A nanobody against the ribonuclease VapC

This site on the ribonuclease VapC asks a binder to deal with opposite charges and greasy surface at once. A cluster of acidic side chains shares a mostly helical face with several arginines and with aromatic and aliphatic patches. Covering a charged group strips away its water, a cost that a suitable partner can repay. All structures here are computed, and whether a mutation strengthens or weakens binding is a prediction that no experiment has checked.

Target sequence: MLVDTDVLIWSFRGRESARAAIDEASPVALSIITYMELVQGVHNKVELQRLRASIRTQDWQIAGLTEEVGARATTYVEAYALSDGLGLADALIAATATLRGDALLTGNTRHYRCIPGLVLVSYVPD

Starting nanobody: QVQLQESGGGSVQAGGSLRLSCVASGSISSFNFMDWYRQAPGKQRELVAGIMSSRLTMYGDFVKGRFTISRDNAKNTVYLQMDSLKPEDTAVYYCAANNGIFAADDYDYWGHGTQVTVSS

Modelled complex:
């Protein structure tokens, strides 16, 4: 299952419900977009090392940006940016999920509802 | 030292709107997350919304699309646009700032709160 950035942040911030949802999503993948967003969110190099260690220890796979991901994300942005406010990062993450045949675990399901064929698994923080 | 100051609370009728603001002052620091919490009498404090960026927003389940969090880094301000307000939204609303993506109890800052009252 592809795991969105927000669910990972909830888990890193100690929400046991997010950790449980990620464990149920095994085998876990994240988009390279999600990885870059997490890196932008770290406070210092110690946190960067913690992030990298977490990914390695949990054996989470990072899905890169392929030409096909770029092409599909472009199609989504053309279709839904004006009508639904679909963002660039959301489009790339959604394209990664649909091309892999993965469901997307996210707390931000409203961002992705416009995407046809994307299976969403909702995380609600508690 | 960082200080958080909420404003924009008040009384409105059900179906009305309010816009809360939280201004961070003191040393110029960019927090990775700025959050809104609320607490009604006799209830536990609950997350309303959190923001790192326009894409990375987080909402409590009860929000159901009625509230929008946004951020103006130039003004060190986070906003909560509250639409379609219901009497159950009556609470004291608190701004909080967190540093980094991991739990960091040592760096949490809280505002003093602003009252929101929604009458039927």
């Amino acid at each position: 299952m592809l795991v969105d950035t927000d669910v990972l942040i909830w888990s890193f911030r100690g929400r046991e419900s997010a950790r449980a949802a990620i464990d149920e999503a095994s085998p876990v993948a994240l988009s390279i977009i999600t990885y870059m967003e997490l890196v932008q969110g770290v406070h210092n190099k110690v946190e960067l090392q913690r992030l990298r260690a977490s990914i390695r220890t949990q054996d989470w796979q990072i899905a890169g940006l392929t030409e096909e991901v770029g092409a599909r994300a472009t199609t989504y942005v053309e279709a839904y940016a004006l009508s639904d406010g679909l963002g660039l990062a959301d489009a790339l993450i959604a394209a990664t999920a649909t091309l892999r045949g993965d469901a997307l675990l996210t707390g931000n399901t409203r961002h992705y509802r416009c995407i046809p064929g994307l299976v969403l698994v909702s995380y609600v923080p508690d | 030292q960082v200080q958080l100051q909420e404003s924009g609370g008040g009384s409105v009728q059900a179906g009305g709107s309010l816009r809360l603001s939280c201004v961070a002052s003191g040393s110029i620091s960019s927090f990775n997350f700025m959050d809104w919490y609320r607490q009604a009498p006799g209830k536990q404090r609950e997350l309303v919304a959190g923001i790192m960026s326009s894409r990375l927003t987080m909402y409590g389940d009860f929000v159901k699309g009625r509230f929008t969090i946004s951020r103006d880094n130039a003004k060190n301000t986070v906003y909560l646009q509250m639409d379609s307000l219901k009497p159950e939204d009556t609470a004291v609303y608190y701004c909080a700032a967190n540093n980094g993506i991991f739990a960091a109890d040592d760096y949490d800052y809280w505002g003093h709160g602003t009252q929101v009252t929604v009458s039927s």

Residues are numbered sequentially along each chain, not by an antibody scheme. At the start, the binder's CDR2 places Arg55 among the target's Asp4, Glu37 and Asp90, CDR1 meets target Arg13, and CDR3 lays Ile101 and Phe102 against target Phe12 and its surroundings. Each trial mutates the working design, the best binder so far.

Trial 1 changes Phe33 to Tyr in CDR1 and is predicted to be tolerated. Phenylalanine rests against target Ile9 and Arg13, while tyrosine keeps only Arg13. The added hydroxyl finds no hydrogen bond on the target, and Phe33 stays.

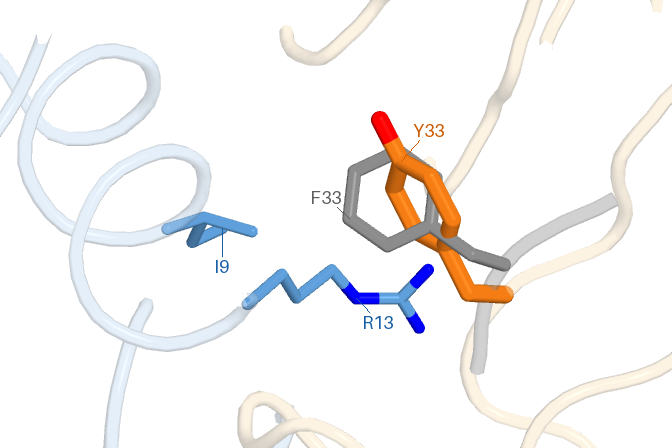
Phe33 to Tyr beside target Ile9 and Arg13, with the old side chain gray, the new one orange and target residues blue. Here and below, any dashes link polar atoms that lie close in one sampled model; the description keeps to bonds found in a majority of the models.

Trial 2 combines Met52 to Gly, Tyr59 to Ile and Phe102 to Tyr, and predicted affinity falls. In CDR2, position 52 loses its contact with target Gly41, and position 59 no longer grazes the target. Tyr102 still lies against target Phe12, Glu47 and Arg50, but trades packing with Leu51 for a hydrogen bond to its backbone. Lost nonpolar contact may be the cost, though no single mutation can be blamed.

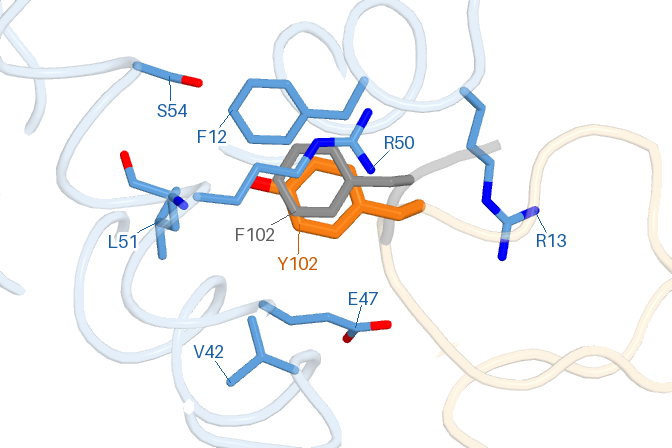
Phe102 to Tyr among target Phe12, Glu47, Arg50 and Leu51.

In trial 3, Met52 to Leu, Arg55 to Asn and Gly100 to Arg are predicted to be severely damaging. The variant cannot be placed reliably on the target. In the working design, Arg55 forms salt bridges with target Asp4, Glu37 and Asp90 and hydrogen bonds with Thr5 and Tyr112. A short, neutral asparagine probably cannot sustain that network, although the other mutations may contribute.

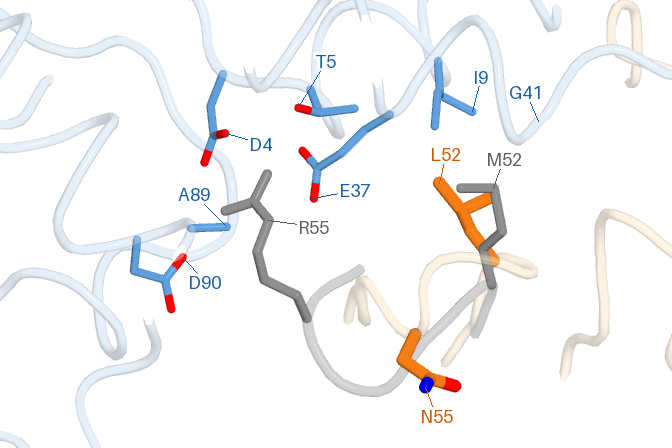
Arg55 to Asn and Met52 to Leu, overlaid on the earlier pose near target Asp4, Glu37, Gly41 and Asp90.

Trial 4 makes Leu56 to Arg, Asn98 to Tyr and Ala103 to Leu, a set computed to be neutral. The binder shifts, and Arg56 pairs with the target's acidic cluster while Arg55 loses its bridge to target Asp4. In CDR3, Tyr98 and Leu103 lean on target Arg13, which loses its contact with binder Phe33 and its salt bridge to binder Asp35. Gains and losses seem to cancel, and the working design is unchanged.

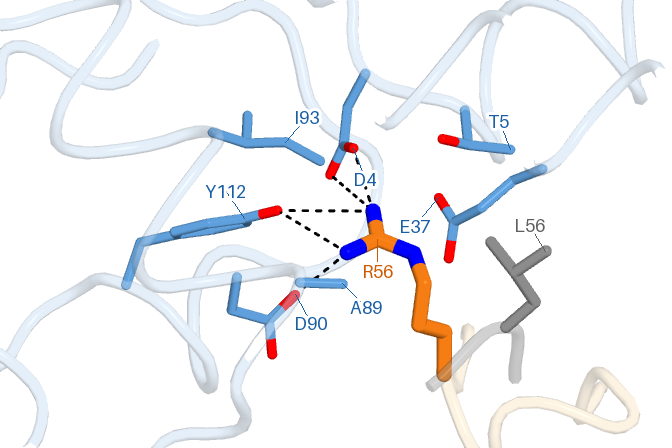
Leu56 to Arg with target Asp4, Glu37, Asp90 and Tyr112.

Trial 5, with Phe33 to Ile, Arg55 to Glu and Phe102 to Leu, is expected to reduce affinity greatly. No dependable model of the complex emerges. Glutamate would bring a negative charge to the target's carboxylates, so repulsion is a likely cause, perhaps compounded by removing aromatic rings from CDR1 and CDR3.

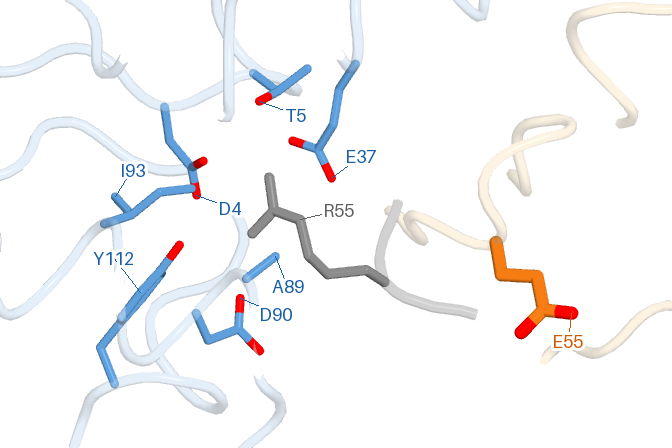
Arg55 to Glu, overlaid on the earlier pose among target Asp4, Glu37 and Asp90.

Trial 6 changes Gly100 to Ser in CDR3 and is predicted to be advantageous. Glycine only skims the target, whereas serine forms a hydrogen bond with target Glu47, and the neighboring binder Ile101 gains contact with target Ile9. The hydroxyl appears to satisfy a nearby acceptor with little added bulk, and replacing glycine may also steady the loop. Ser100 joins the working design.

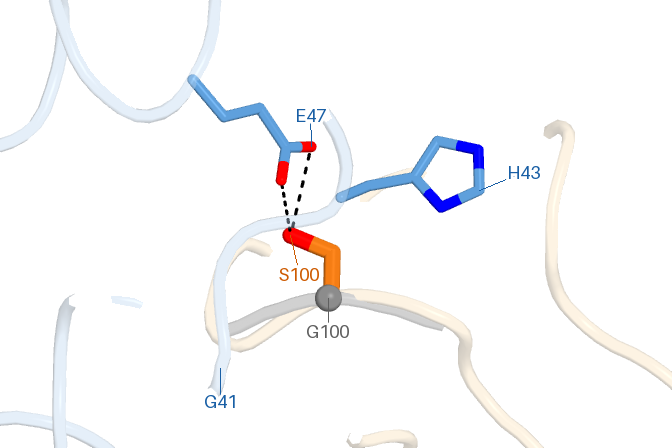
Gly100 to Ser beside target Gly41, His43 and Glu47.

With Phe33 to Gly, Arg55 to Glu and Phe102 to Leu in trial 7, predicted affinity falls steeply. As in trial 5, the binding geometry is uncertain. Ser100 does not rescue a set that reverses the charge facing the acidic cluster, strips the ring from beside target Ile9 and shrinks the side chain next to target Phe12.

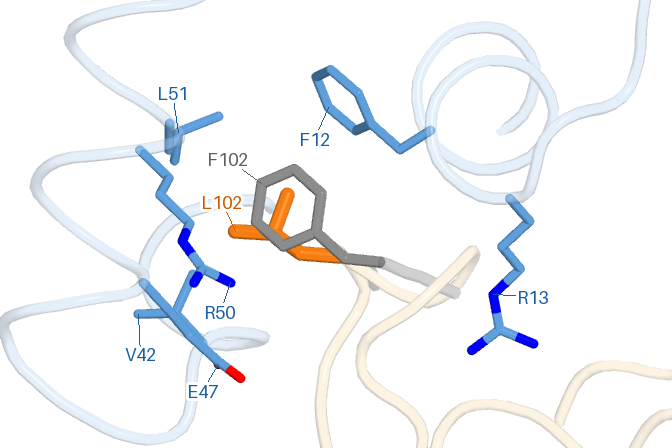
Phe102 to Leu with target Phe12, Glu47, Arg50 and Leu51.

Trial 8 brings Arg55 to Lys, Asn99 to Ile and Phe102 to Thr, and is computed to be highly unfavorable. It yields no trustworthy complex, even with the positive charge preserved. Lysine may be unable to reproduce the spread of hydrogen bonds from arginine's flat guanidinium group. Equally, the loss could come from the small, polar Thr102 or from Ile99, at a position that faces target His43.

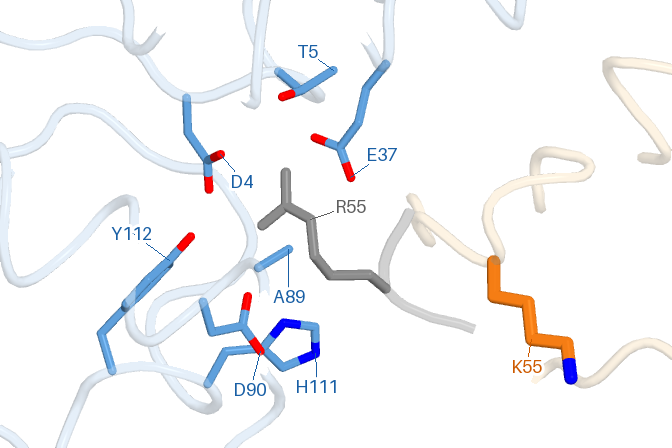
Arg55 to Lys, overlaid on the earlier pose near target Asp4, Glu37, Asp90 and Tyr112.

Trial 9 tests Thr57 to Ser, Tyr59 to Leu and Tyr107 to Arg, which together are predicted to be harmful. In CDR2, Ser57 keeps the backbone hydrogen bond to target Asn108 but loses threonine's bond to Arg110. Leu59 remains peripheral, and position 107 in CDR3 has no lasting contact before or after. The missing bond is a plausible cause, which a new contact between binder Asp61 and target Val124 does not appear to offset.

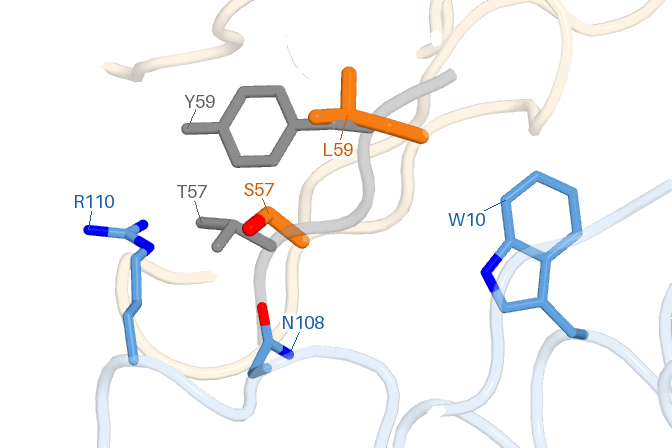
Thr57 to Ser and Tyr59 to Leu near target Trp10, Asn108 and Arg110.

Trial 10 changes Leu56 to Ser, and predicted affinity falls sharply. Leucine sits against target Thr5, Asp6 and Glu37, while serine merely brushes Thr5 and Asn108. This single mutation shows that the position matters in its own right. Leucine probably fills space beside binder Arg55 and shelters its salt bridges from water. The long arginine accepted here in trial 4 also fits a need for reach.

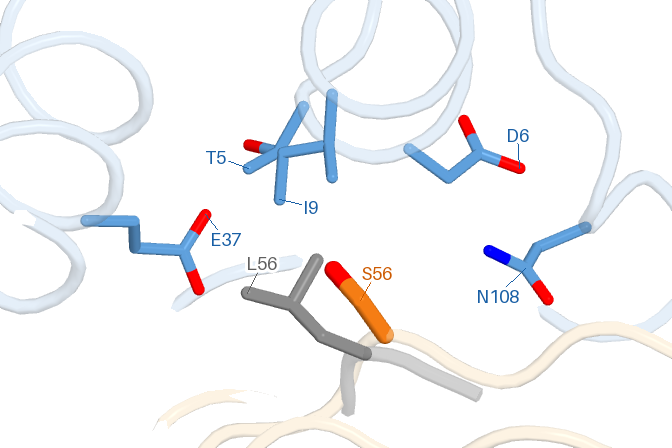
Leu56 to Ser with target Thr5, Asp6, Glu37 and Asn108.

In trial 11, Tyr59 to Phe, Asn98 to Arg and Asn99 to Arg are expected to enhance affinity. The contacts do not explain why. Phe59 stays at the fringe, Arg99 lies against target His43 as asparagine did, and Arg98 puts a like charge near target Arg13. Binder Thr57 also loses its backbone bond to target Asn108. All three mutations are carried forward, with no way to divide the credit.

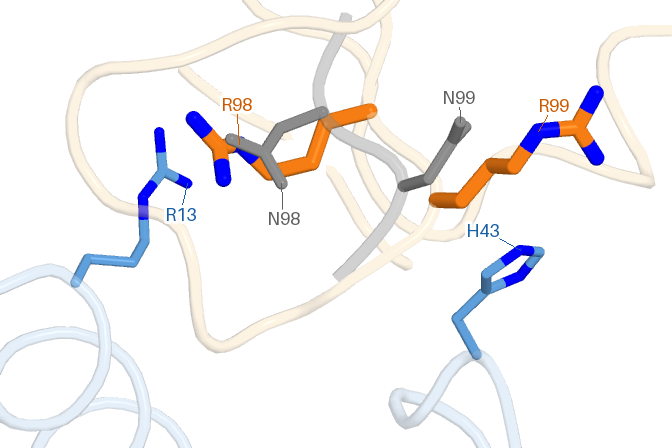
Asn98 to Arg and Asn99 to Arg beside target Arg13 and His43.

Trial 12 makes Ser53 to Arg, Ala103 to Arg and Tyr107 to Leu, and is computed to be unfavorable. None of the old side chains holds a steady contact in the working design. Arg103 now meets target Arg13, while Arg53 and Leu107 graze target Gln40 and His43, respectively. Binder Thr57 regains its backbone bond, but Met52 leaves target Gln40 and Arg55 loses its hydrogen bonds to target Thr5 and Tyr112. That disturbance of CDR2 may outweigh the additions.

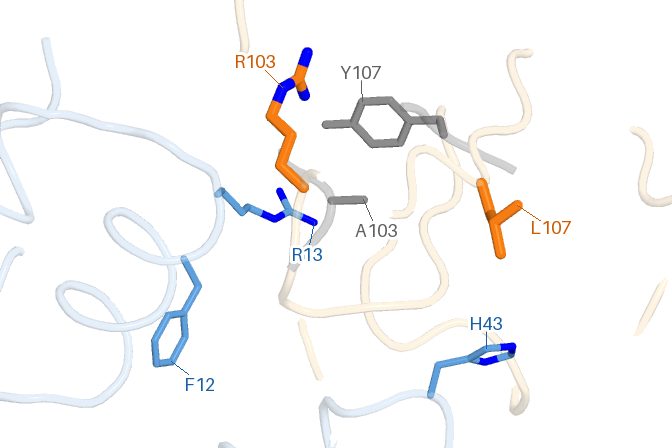
Ala103 to Arg and Tyr107 to Leu near target Phe12, Arg13 and His43.

Trial 13 takes Ala103 to Arg alone, which is predicted to be harmless. The arginine makes only glancing contact with target Phe12, Arg13 and Gly14, and binder Thr57 again recovers its bond to target Asn108. The loss in trial 12 therefore probably arises from the other mutations or from the combination. With no clear gain, Ala103 stays.

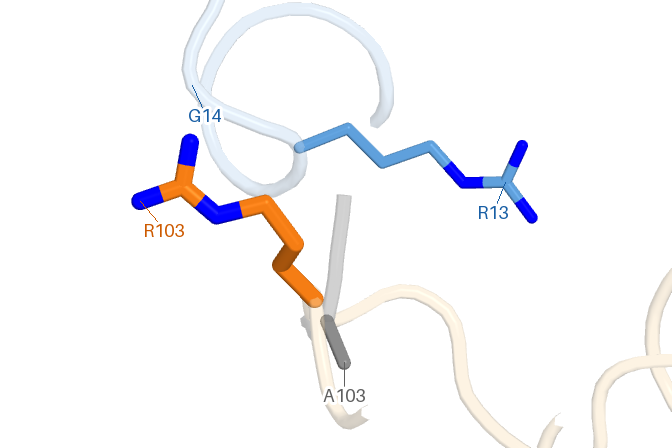
Ala103 to Arg beside target Arg13 and Gly14.

Trial 14 combines Asn32 to Ala, Met52 to Leu and Arg55 to Gly, and is predicted to be very damaging. Ala32 in CDR1 gives up hydrogen bonds to the backbone of target Gln40 and Gly41, and Leu52 touches target Ile9 instead of those residues. Gly55 leaves the acidic cluster without a partner, and binder Leu56 slips off target Glu37. Losing the arginine is the likeliest cause.

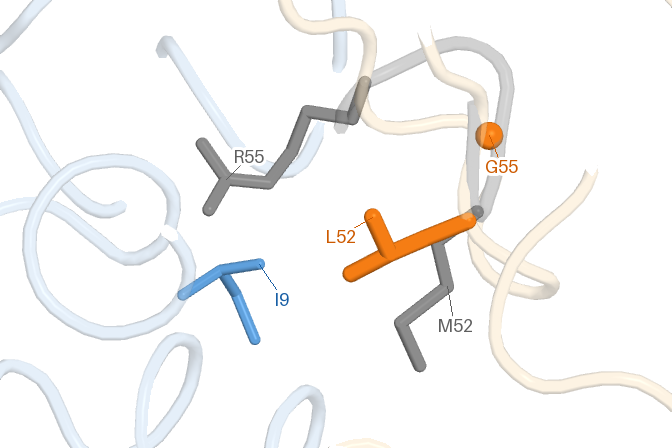
Arg55 to Gly and Met52 to Leu with target Ile9, the old binder overlaid on the new pose.

Trial 15 introduces Asn32 to Ala, Thr57 to Asp and Ile101 to Val, and predicted affinity rises. Where Thr57 had little contact left, Asp57 forms a salt bridge with target Arg110 and a backbone hydrogen bond to Asn108. Binder Arg55 gains a backbone bond to that same asparagine. Ala32 loses its hydrogen bonds but still touches target Gly41. Val101 keeps target Ile9 and Gly41, including a bond between backbones at Gly41, while releasing Phe12, Leu38 and Val42. The new charge pair plausibly drives the gain, though it is not tested alone. All three mutations enter the working design.

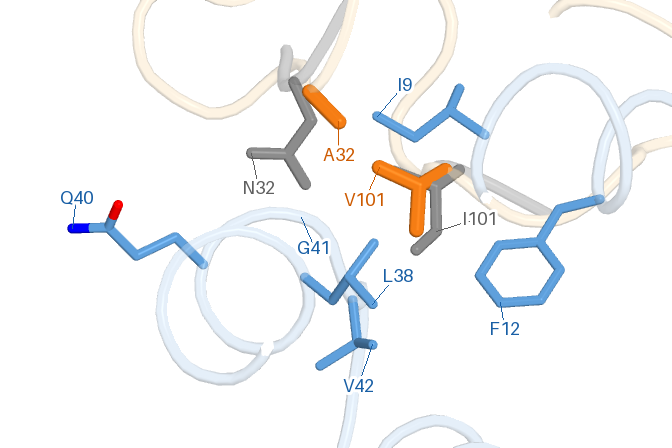
Ile101 to Val and Asn32 to Ala among target Ile9, Phe12, Gln40 and Gly41.

Trial 16, with Asp35 to Leu, Leu56 to Phe and Tyr107 to Arg, is expected to reduce affinity drastically. The variant has no reliable placement. Leu35 cannot replace the salt bridge to target Arg13, and a rigid ring at position 56 may crowd the rim of the acidic cluster, but these effects cannot be separated from that of Arg107.

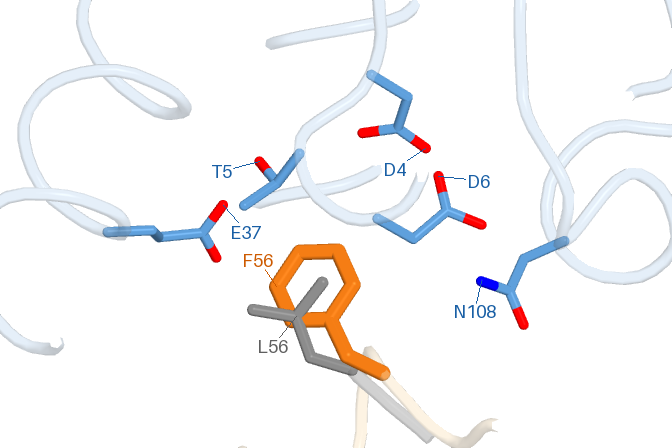
Leu56 to Phe with target Thr5, Asp6 and Glu37.

The best design is the one from trial 15, predicted to bind far better than the start. It carries Asn32 to Ala, Thr57 to Asp, Tyr59 to Phe, Asn98 to Arg, Asn99 to Arg, Gly100 to Ser and Ile101 to Val.

Final nanobody: QVQLQESGGGSVQAGGSLRLSCVASGSISSFAFMDWYRQAPGKQRELVAGIMSSRLDMFGDFVKGRFTISRDNAKNTVYLQMDSLKPEDTAVYYCAARRSVFAADDYDYWGHGTQVTVSS

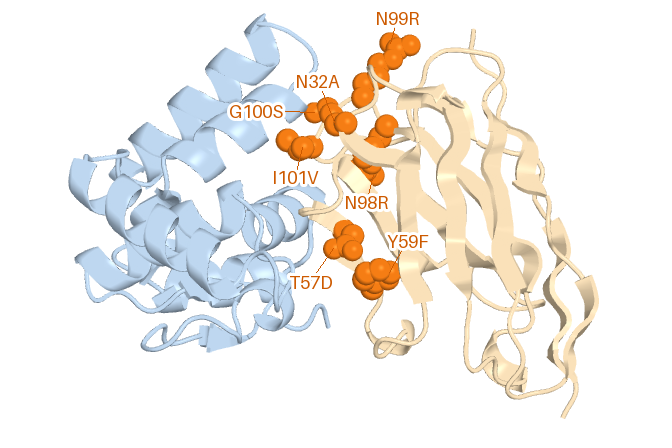
The whole final complex, with the target pale blue, the binder pale orange and side chains that differ from the start as orange spheres.

The predictions favor a binder anchored through CDR2, with arginine at 55 in the target's Asp4, Glu37 and Asp90 cluster, leucine at 56 filling the space beside it, and aspartate at 57 facing target Arg110. In CDR3 they favor a small hydrogen bond donor at 100 for target Glu47, an aliphatic residue at 101 and phenylalanine at 102 against target Phe12 and Leu51. Binder Asp35 and an aromatic residue at 33 accommodate target Arg13, while binder Leu47 and Met58 cover target Trp10. Arginines at 98 and 99 are favored as a set with Phe59, for unclear reasons, and position 103 accepts varied side chains.

The predictions argue against shrinking Leu56 to a small polar residue and against replacing Arg55, since every variant lacking that arginine fares far worse, although always alongside other mutations. With the same caveat, they discourage trimming the ring at 102 or removing the charge at 35.